Side-chain recognition between an antibody Fv and a bacterial carrier domain

The target, a bacterial carrier domain-containing protein: MAFLDQAAKEARAELPDRNSSLFLSGVLDSFTLVDFVTLLESECNIKIDDTDLRPENFDTISKVEDFIRRTRGTQ

The starting antibody Fv: VH: QVQLVQSGGGVVQPGRSLKLSCLASGYNPDGSYLNWVKQRPGRGLEWIGRINFKSGLTHYNQDFKDRFTISRDKSKNTLYLQMNSLRPEDTAVYYCARYDGRPLPDWGQGTLVTVSS VL: DIQMTQSPSTLSASVGDRVTITCKASENIQNDLSWYQQKPGKAPKLLIYGASTLQTGVPSRFSGSGSGTDFTLTISSLQPDDFATYYCGQDYLLPLTFGQGTKVEVK

Here is the predicted structure of the unmutated complex.
Amino acid sequence: MAFLDQAAKEARAELPDRNSSLFLSGVLDSFTLVDFVTLLESECNIKIDDTDLRPENFDTISKVEDFIRRTRGTQ
Amino acid sequence: QVQLVQSGGGVVQPGRSLKLSCLASGYNPDGSYLNWVKQRPGRGLEWIGRINFKSGLTHYNQDFKDRFTISRDKSKNTLYLQMNSLRPEDTAVYYCARYDGRPLPDWGQGTLVTVSS
Amino acid sequence: DIQMTQSPSTLSASVGDRVTITCKASENIQNDLSWYQQKPGKAPKLLIYGASTLQTGVPSRFSGSGSGTDFTLTISSLQPDDFATYYCGQDYLLPLTFGQGTKVEVK
Repeated sequence: MAFLDQAAKEARAELPDRNSSLFLSGVLDSFTLVDFVTLLESECNIKIDDTDLRPENFDTISKVEDFIRRTRGTQ
Repeated sequence: QVQLVQSGGGVVQPGRSLKLSCLASGYNPDGSYLNWVKQRPGRGLEWIGRINFKSGLTHYNQDFKDRFTISRDKSKNTLYLQMNSLRPEDTAVYYCARYDGRPLPDWGQGTLVTVSS
Repeated sequence: DIQMTQSPSTLSASVGDRVTITCKASENIQNDLSWYQQKPGKAPKLLIYGASTLQTGVPSRFSGSGSGTDFTLTISSLQPDDFATYYCGQDYLLPLTFGQGTKVEVK
């Protein structure tokens, strides 16, 4: 969450609601996604494959939470 | 003014190693990602990878991940590309370039690397 | 990886001509498309990002259009300084990928 709050400030945007796009709002982009995913792996103790580093998997807060839940269920 | 000044190129034999440098000035590099881009004659541009200058976190094009390493020295504001086990197809001009939310607004002057017997 | 295909590979034109270069992405990249100009012995120069936003200091005769998979760079009236090679590139996904280039040369 702190990562997304900081990214929103840098994009001069507020953190959108749970189903609003993180990429269209500028909170995330292809470069910052890698840093965000690295943080998620550490904080959630999960491993995320490079093939899953796509905007559609991480485009909303809800999608991020769903992705973490599914990834924990398979590890 | 943003400046990226490159050094470290040259002619080397296959199998050897070379380390390229890119000195950054005119902006705070901690707020940016720095990239390496390869250009072979007649082959266009290939992205090698990038580093978050503040955290040191890297991401690579898989084609280069096994032999090339990106690093930086914050005290010198300098980006590095370590190239190992060099091959003739690594002969190219290598650029450093900055990402600041815009895709590569600033480029270094390029460094020629020639790998030949 | 997202493949970027430019056409034409080479274009002969005269000063004053309207020049159009196209770029096609192998999948939807929204508006995350940039255009670069490169002259021999020089680094590429960013002209346009976000498909249509002109980089600071770039002449207004350059414009970009398109979204999704099909994009166009237009030079409304070619000037002597515009003979160069042009590349498109995408920043929707890593690795960054570029078109193969379009050389604009004197007719």

The site combines helical residues of the target, including Phe31, Thr32, Val34, Asp35, Thr38, Pro55 and Glu56, with the loop residues Asp29, Ser30, Leu53 and Arg54. Antibody residues are marked HC (heavy chain) or LC (light chain) and numbered sequentially along each chain; unmarked residues belong to the target. All structures and binding effects described here are computed, not measured. Each design makes one edit to the working design, the best so far, which at first is the starting Fv.

1. Under HC Y33N, in CDR-H1, predicted binding is severely impaired. HC Tyr33 lies against Phe31, Thr32 and Asp35 and hydrogen-bonds to Asp35. Asparagine can also donate a hydrogen bond, but it is shorter and has no ring, so it probably cannot cover the same surface. The variant yields no reliable model of the complex.

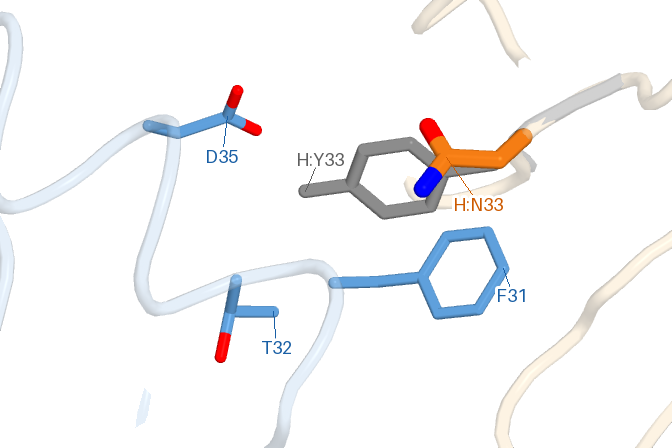
HC Y33N overlaid on the earlier pose near Phe31, Thr32 and Asp35, with the old side chain gray, the new one orange and target residues blue. Here and below, any dashes link polar atoms that lie close in one sampled model; some don't hold up in repeat predictions, and the text doesn't count them.

2. With LC Y92H in place in CDR-L3, the target is predicted to be engaged less well than by the working design. LC Tyr92 rests on Pro55, a common pairing of aromatic and proline rings. The smaller, more polar imidazole may be a poorer partner, although its position cannot be established.

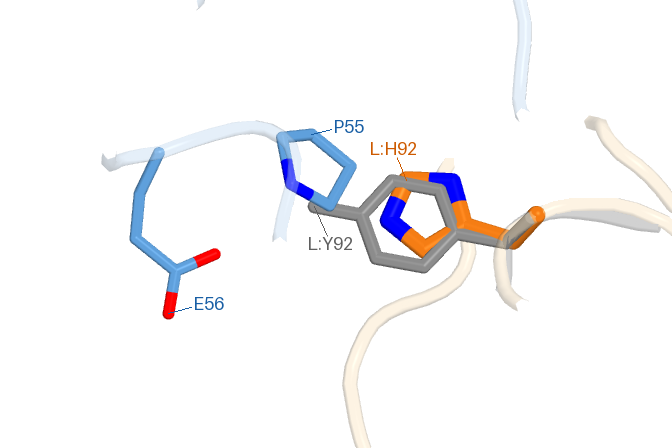
LC Y92H overlaid on the earlier pose, with Pro55 and Glu56.

3. After LC L96W, also in CDR-L3, the modelled Fv holds the target more loosely than the working design does. LC Leu96 is one of several side chains gathered around Phe31. Tryptophan keeps the hydrophobic character but may be too bulky for this shared space; the resulting binding geometry is uncertain.

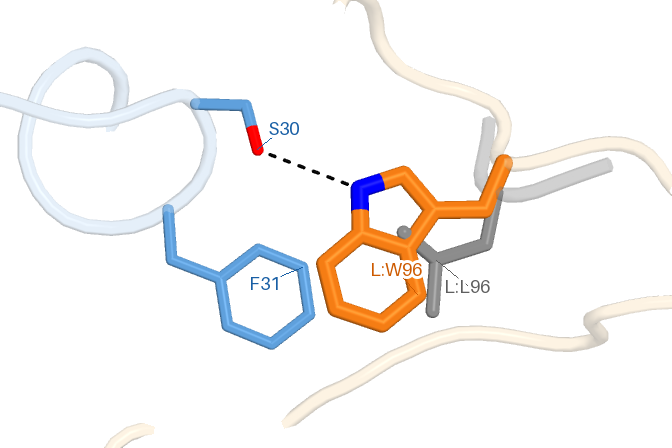
LC L96W with Ser30 and Phe31.

4. If HC L57Q were made in CDR-H2, binding would be expected to suffer badly. HC Leu57 sits against Asp35 and Thr38. Although both are polar, their carbon atoms offer a surface for a nonpolar side chain, and an amide that is costly to strip of water may suit it poorly. No dependable pose emerges.

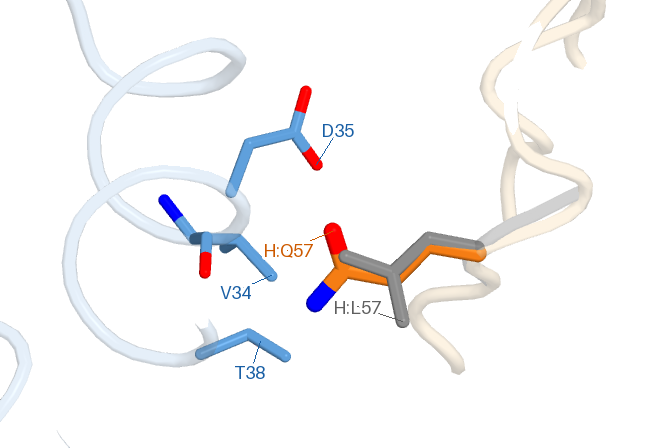
HC L57Q overlaid on the earlier pose, with Val34, Asp35 and Thr38.

5. Should LC L93G be made in CDR-L3, recognition is predicted to deteriorate sharply. LC Leu93 contacts Arg54 and Pro55. Glycine removes the side chain and frees the backbone, and either change could explain the loss. The variant cannot be placed on the target with confidence.

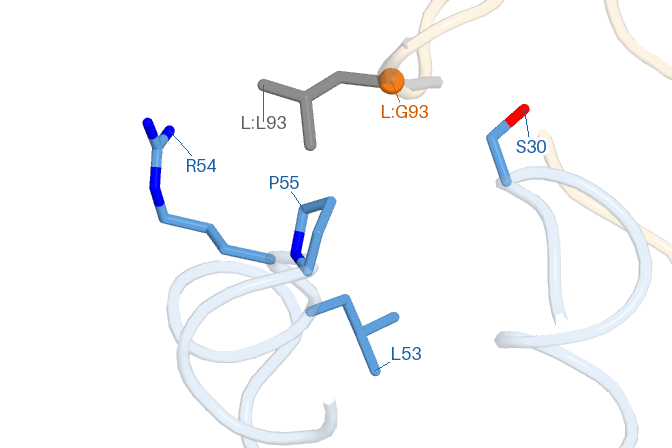
LC L93G overlaid on the earlier pose, with Ser30, Leu53, Arg54 and Pro55.

6. The computed effect of HC N35Y, in CDR-H1, is strongly negative. The compact HC Asn35 borders Phe31. A tyrosine might in principle stack with that ring, but no trustworthy complex is obtained. As at LC 96, the likely difficulty is a lack of room.

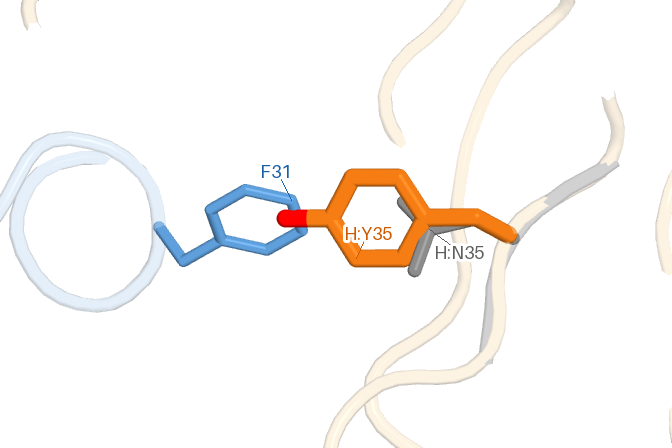
HC N35Y overlaid on the earlier pose, with Phe31.

7. Under LC L93I, predicted binding is improved, and this becomes the working design. LC Ile93 meets Arg54 and Pro55 just as leucine does, while across the interface HC Leu57 gains contact with Val34. Isoleucine keeps the nonpolar bulk but branches nearer the backbone, which may steady the loop or adjust how the Fv sits. The local contacts alone do not explain the gain.

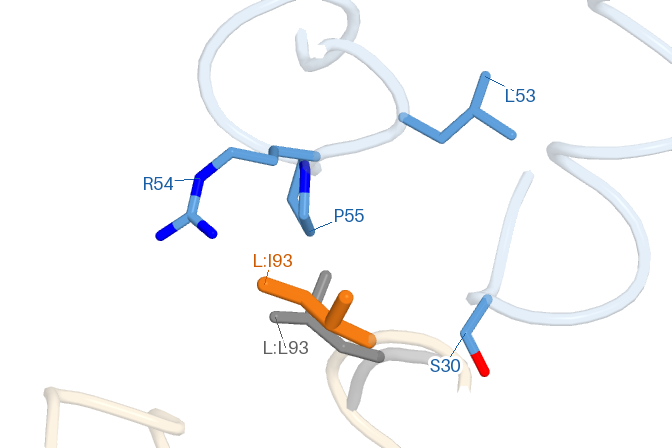
LC L93I with Ser30, Leu53, Arg54 and Pro55.

8. With HC Y33T in place, the target is predicted to be engaged far worse than by the working design. Threonine retains a hydroxyl but holds it close to the backbone. It probably can neither reach Asp35 as HC Tyr33 does nor replace the ring against Phe31 and Thr32, and its pose remains unresolved.

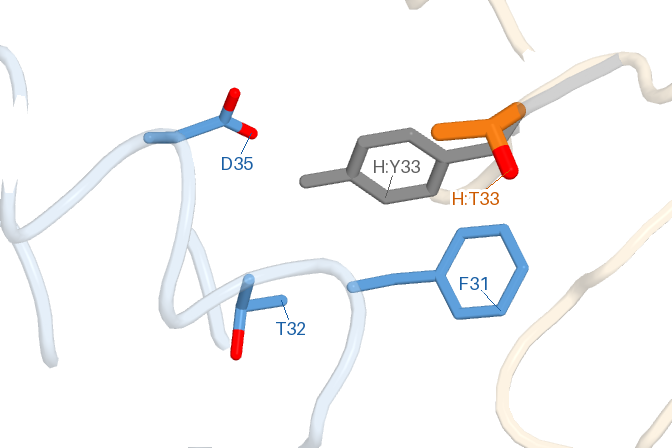
HC Y33T overlaid on the earlier pose, with Phe31, Thr32 and Asp35.

9. After HC N52R, in CDR-H2, the Fv is expected to hold the target much more loosely than the working design does. HC Asn52 hydrogen-bonds to Asp35. Arginine offers the complementary charge, yet no credible pose results. Its length may overshoot the carboxylate, and the nearby HC Arg50 already supplies a positive charge there.

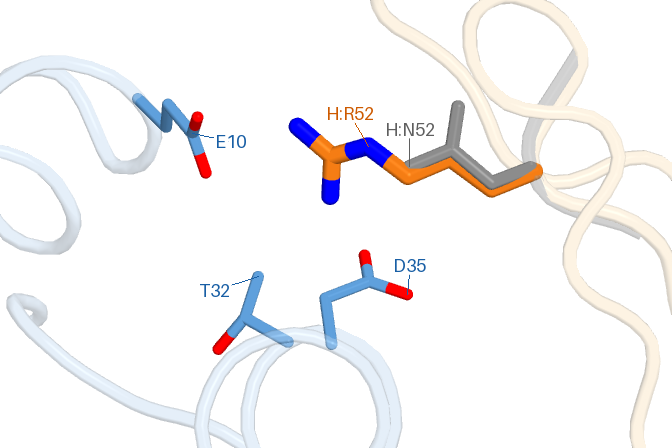
HC N52R overlaid on the earlier pose, with Glu10, Thr32 and Asp35.

10. If HC G101V were made in CDR-H3, predicted binding would be severely compromised. HC Gly101 only grazes Asp29. Valine could crowd that carboxylate with nonpolar atoms or disallow a backbone shape that glycine permits. Without a reliable structure, these explanations cannot be separated.

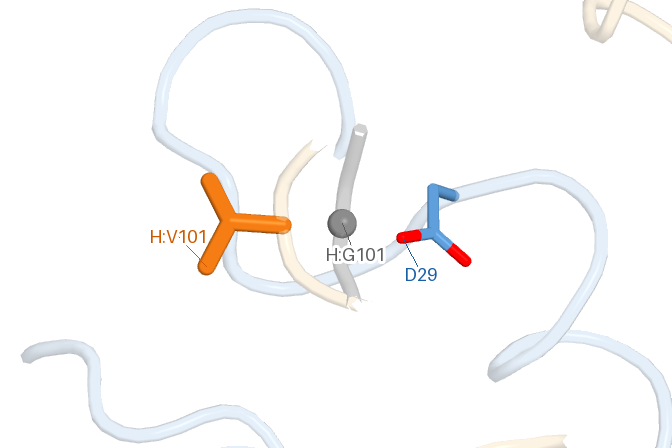
HC G101V overlaid on the earlier pose, with Asp29.

11. Should HC Y33Q be made, modelled recognition deteriorates greatly. Glutamine reaches farther than asparagine or threonine, but it too leaves the complex ill defined. Together these replacements suggest that a polar group is insufficient, and that the ring of HC Tyr33 matters both for covering Phe31 and Thr32 and for presenting a hydroxyl to Asp35.

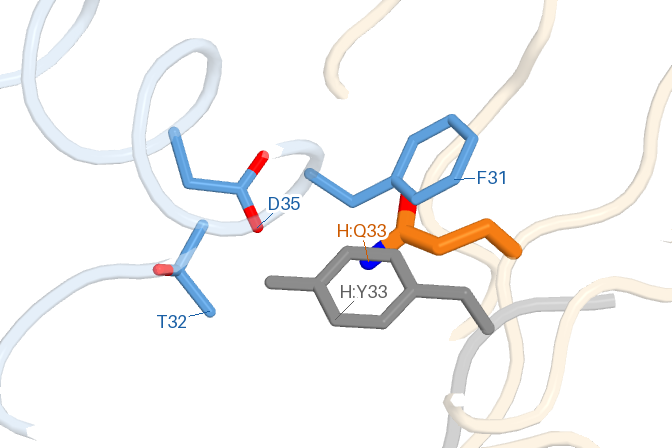
HC Y33Q with Phe31, Thr32 and Asp35.

12. The predicted effect of HC R50Y, in CDR-H2, is strongly positive, and the edit joins LC L93I in the working design. HC Arg50 forms a salt bridge with Asp35, hydrogen-bonds to the Phe31 backbone and lies against Phe31 and Val34. HC Tyr50 keeps only the packing, and LC Ile93 loses touch with Pro55. A rigid ring plausibly suits this hydrophobic patch better than a flexible, charged side chain that must shed water. Asp35 still has HC Tyr33 and HC Asn52 as partners, which may make the salt bridge dispensable.

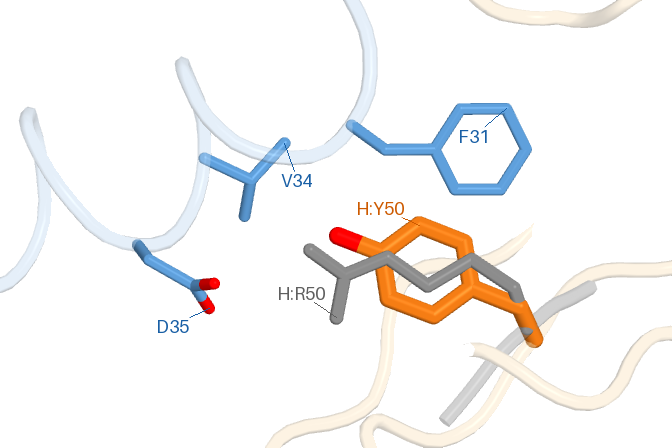
HC R50Y with Phe31, Val34 and Asp35.

13. Under LC I93Q, computed binding is impaired. LC Ile93 rests against Arg54, whereas glutamine contacts Pro55 instead. The neighbouring LC Tyr92 also loses a hydrogen bond that it makes to Glu56 in the working design. Considered with glycine and leucine, this suggests that the position favors a branched, nonpolar side chain beside Arg54.

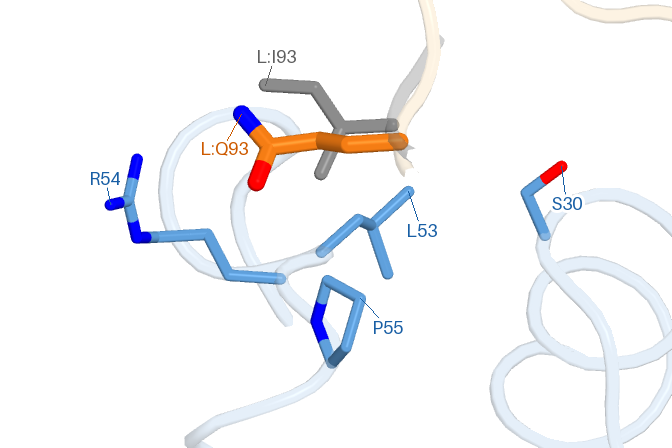
LC I93Q with Ser30, Leu53, Arg54 and Pro55.

14. With HC Y99R in place in CDR-H3, the target is predicted to be engaged worse than by the working design. HC Tyr99 hydrogen-bonds to Asp29 and packs against both Asp29 and Phe31. Arginine forms a salt bridge with Asp29 and still touches Phe31, but gives up the packing on Asp29. The ion pair apparently does not make up for the ring's fit.

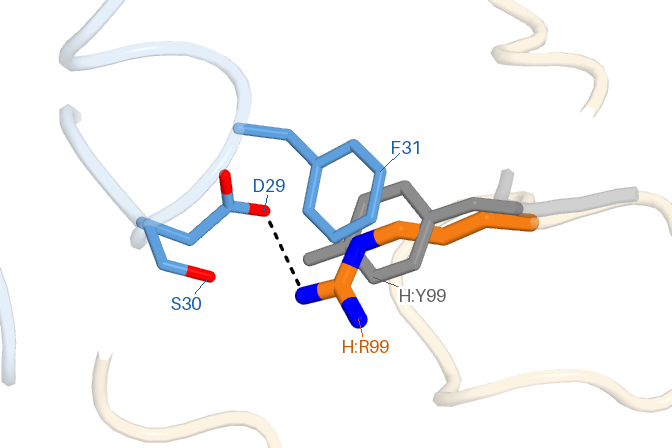
HC Y99R with Asp29, Ser30 and Phe31.

15. After LC Y92Q, the modelled Fv holds the target far more loosely than the working design does. Glutamine stays against Pro55, and LC Ile93 regains contact with that proline, but the hydrogen bond from LC Tyr92 to Glu56 is lost. Since histidine also falls short, the position probably needs both the broad ring and the reach of tyrosine.

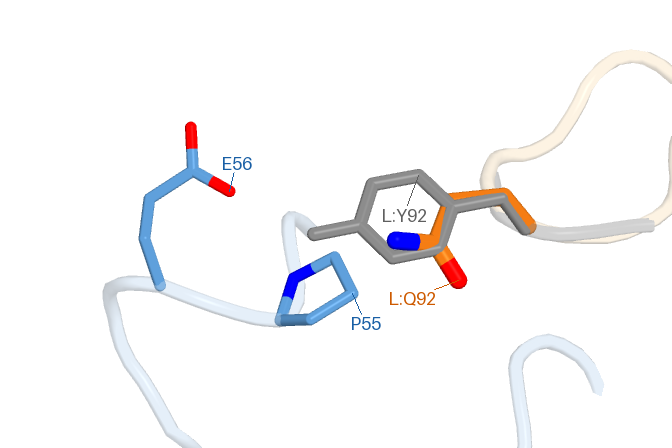
LC Y92Q with Pro55 and Glu56.

16. If HC L57I were made, predicted binding would be essentially unchanged, so the working design keeps leucine. HC Leu57 now lies against Val34 and Asp35, while isoleucine contacts Thr38 instead. Given the result with glutamine, nonpolar character seems to matter more here than the exact point of contact on the helix.

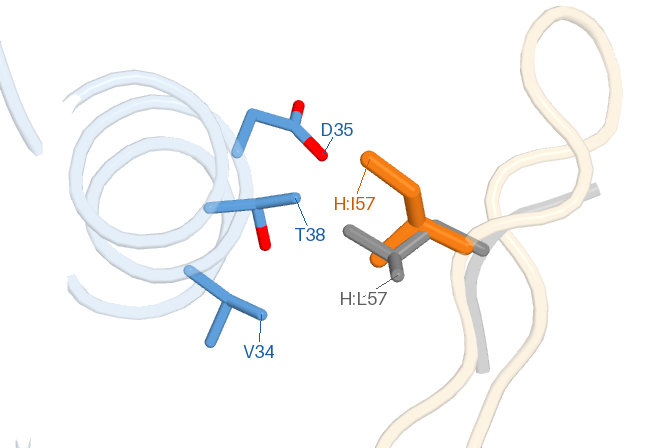
HC L57I with Val34, Asp35 and Thr38.

17. Should HC Y99A be made, recognition is expected to deteriorate. Alanine still touches Phe31 but loses the packing and hydrogen bond of HC Tyr99 with Asp29. Elsewhere, LC Tyr92 loses its bond to Glu56 and LC Leu94 parts from Phe31. The tyrosine may therefore help seat the whole Fv, as well as fitting Asp29 better than alanine or arginine.

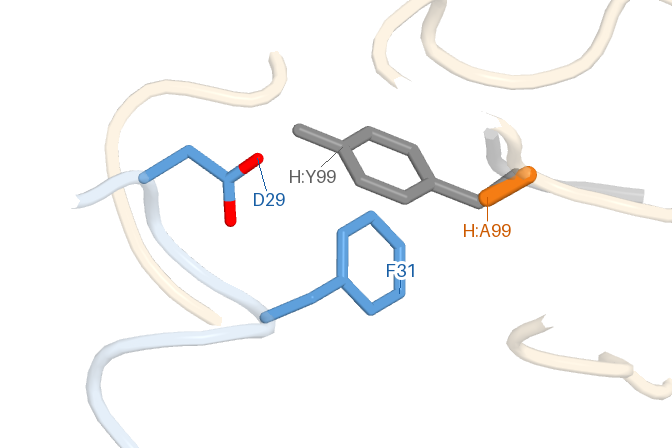
HC Y99A with Asp29 and Phe31.

The best design overall carries LC L93I and HC R50Y. It is predicted to bind far better than the starting Fv, with a confidently modelled interface.

Its sequence: VH: QVQLVQSGGGVVQPGRSLKLSCLASGYNPDGSYLNWVKQRPGRGLEWIGYINFKSGLTHYNQDFKDRFTISRDKSKNTLYLQMNSLRPEDTAVYYCARYDGRPLPDWGQGTLVTVSS VL: DIQMTQSPSTLSASVGDRVTITCKASENIQNDLSWYQQKPGKAPKLLIYGASTLQTGVPSRFSGSGSGTDFTLTISSLQPDDFATYYCGQDYILPLTFGQGTKVEVK

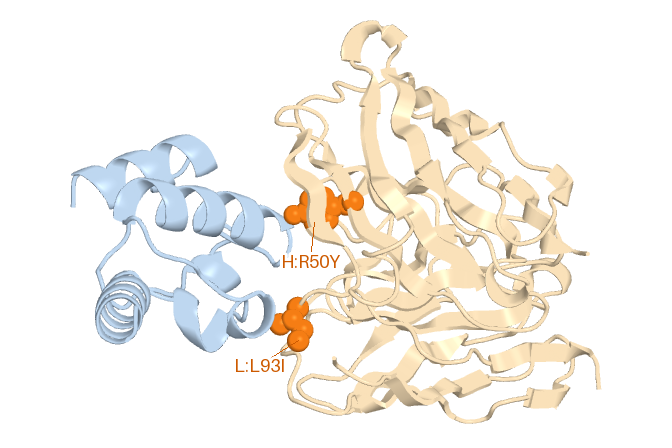
The whole final complex, with the target pale blue, the Fv pale orange and the side chains that differ from the start shown as orange spheres.

The predictions favor a close-fitting, largely nonpolar enclosure for Phe31, formed by HC Tyr33, HC Asn35, HC Tyr50, HC Tyr99, LC Leu94 and LC Leu96. Tyrosine is preferred to arginine at HC 50, where it also covers Val34. The target's carboxylates are well served by neutral donors: HC Tyr33 and HC Asn52 for Asp35, HC Tyr99 for Asp29, and LC Tyr92, which also rests on Pro55, for Glu56. Branched aliphatic side chains are favored at HC 57, where leucine and isoleucine perform alike, and at LC 93, where isoleucine leads. HC His59 on Val34, HC Gln62 on Asp50, LC Glu27 on Arg54 and LC Asp91 on Ser30 complete the interface, though their importance is untested.

The predictions argue against replacing the contacting tyrosines with smaller side chains, putting glutamine at the aliphatic positions or glycine at LC 93, and adding bulk at HC 35, HC 101 or LC 96. They also disfavor arginine at HC 50, HC 52 and HC 99, despite the acidic residues nearby. On this surface, fit appears to count for more than opposite charge.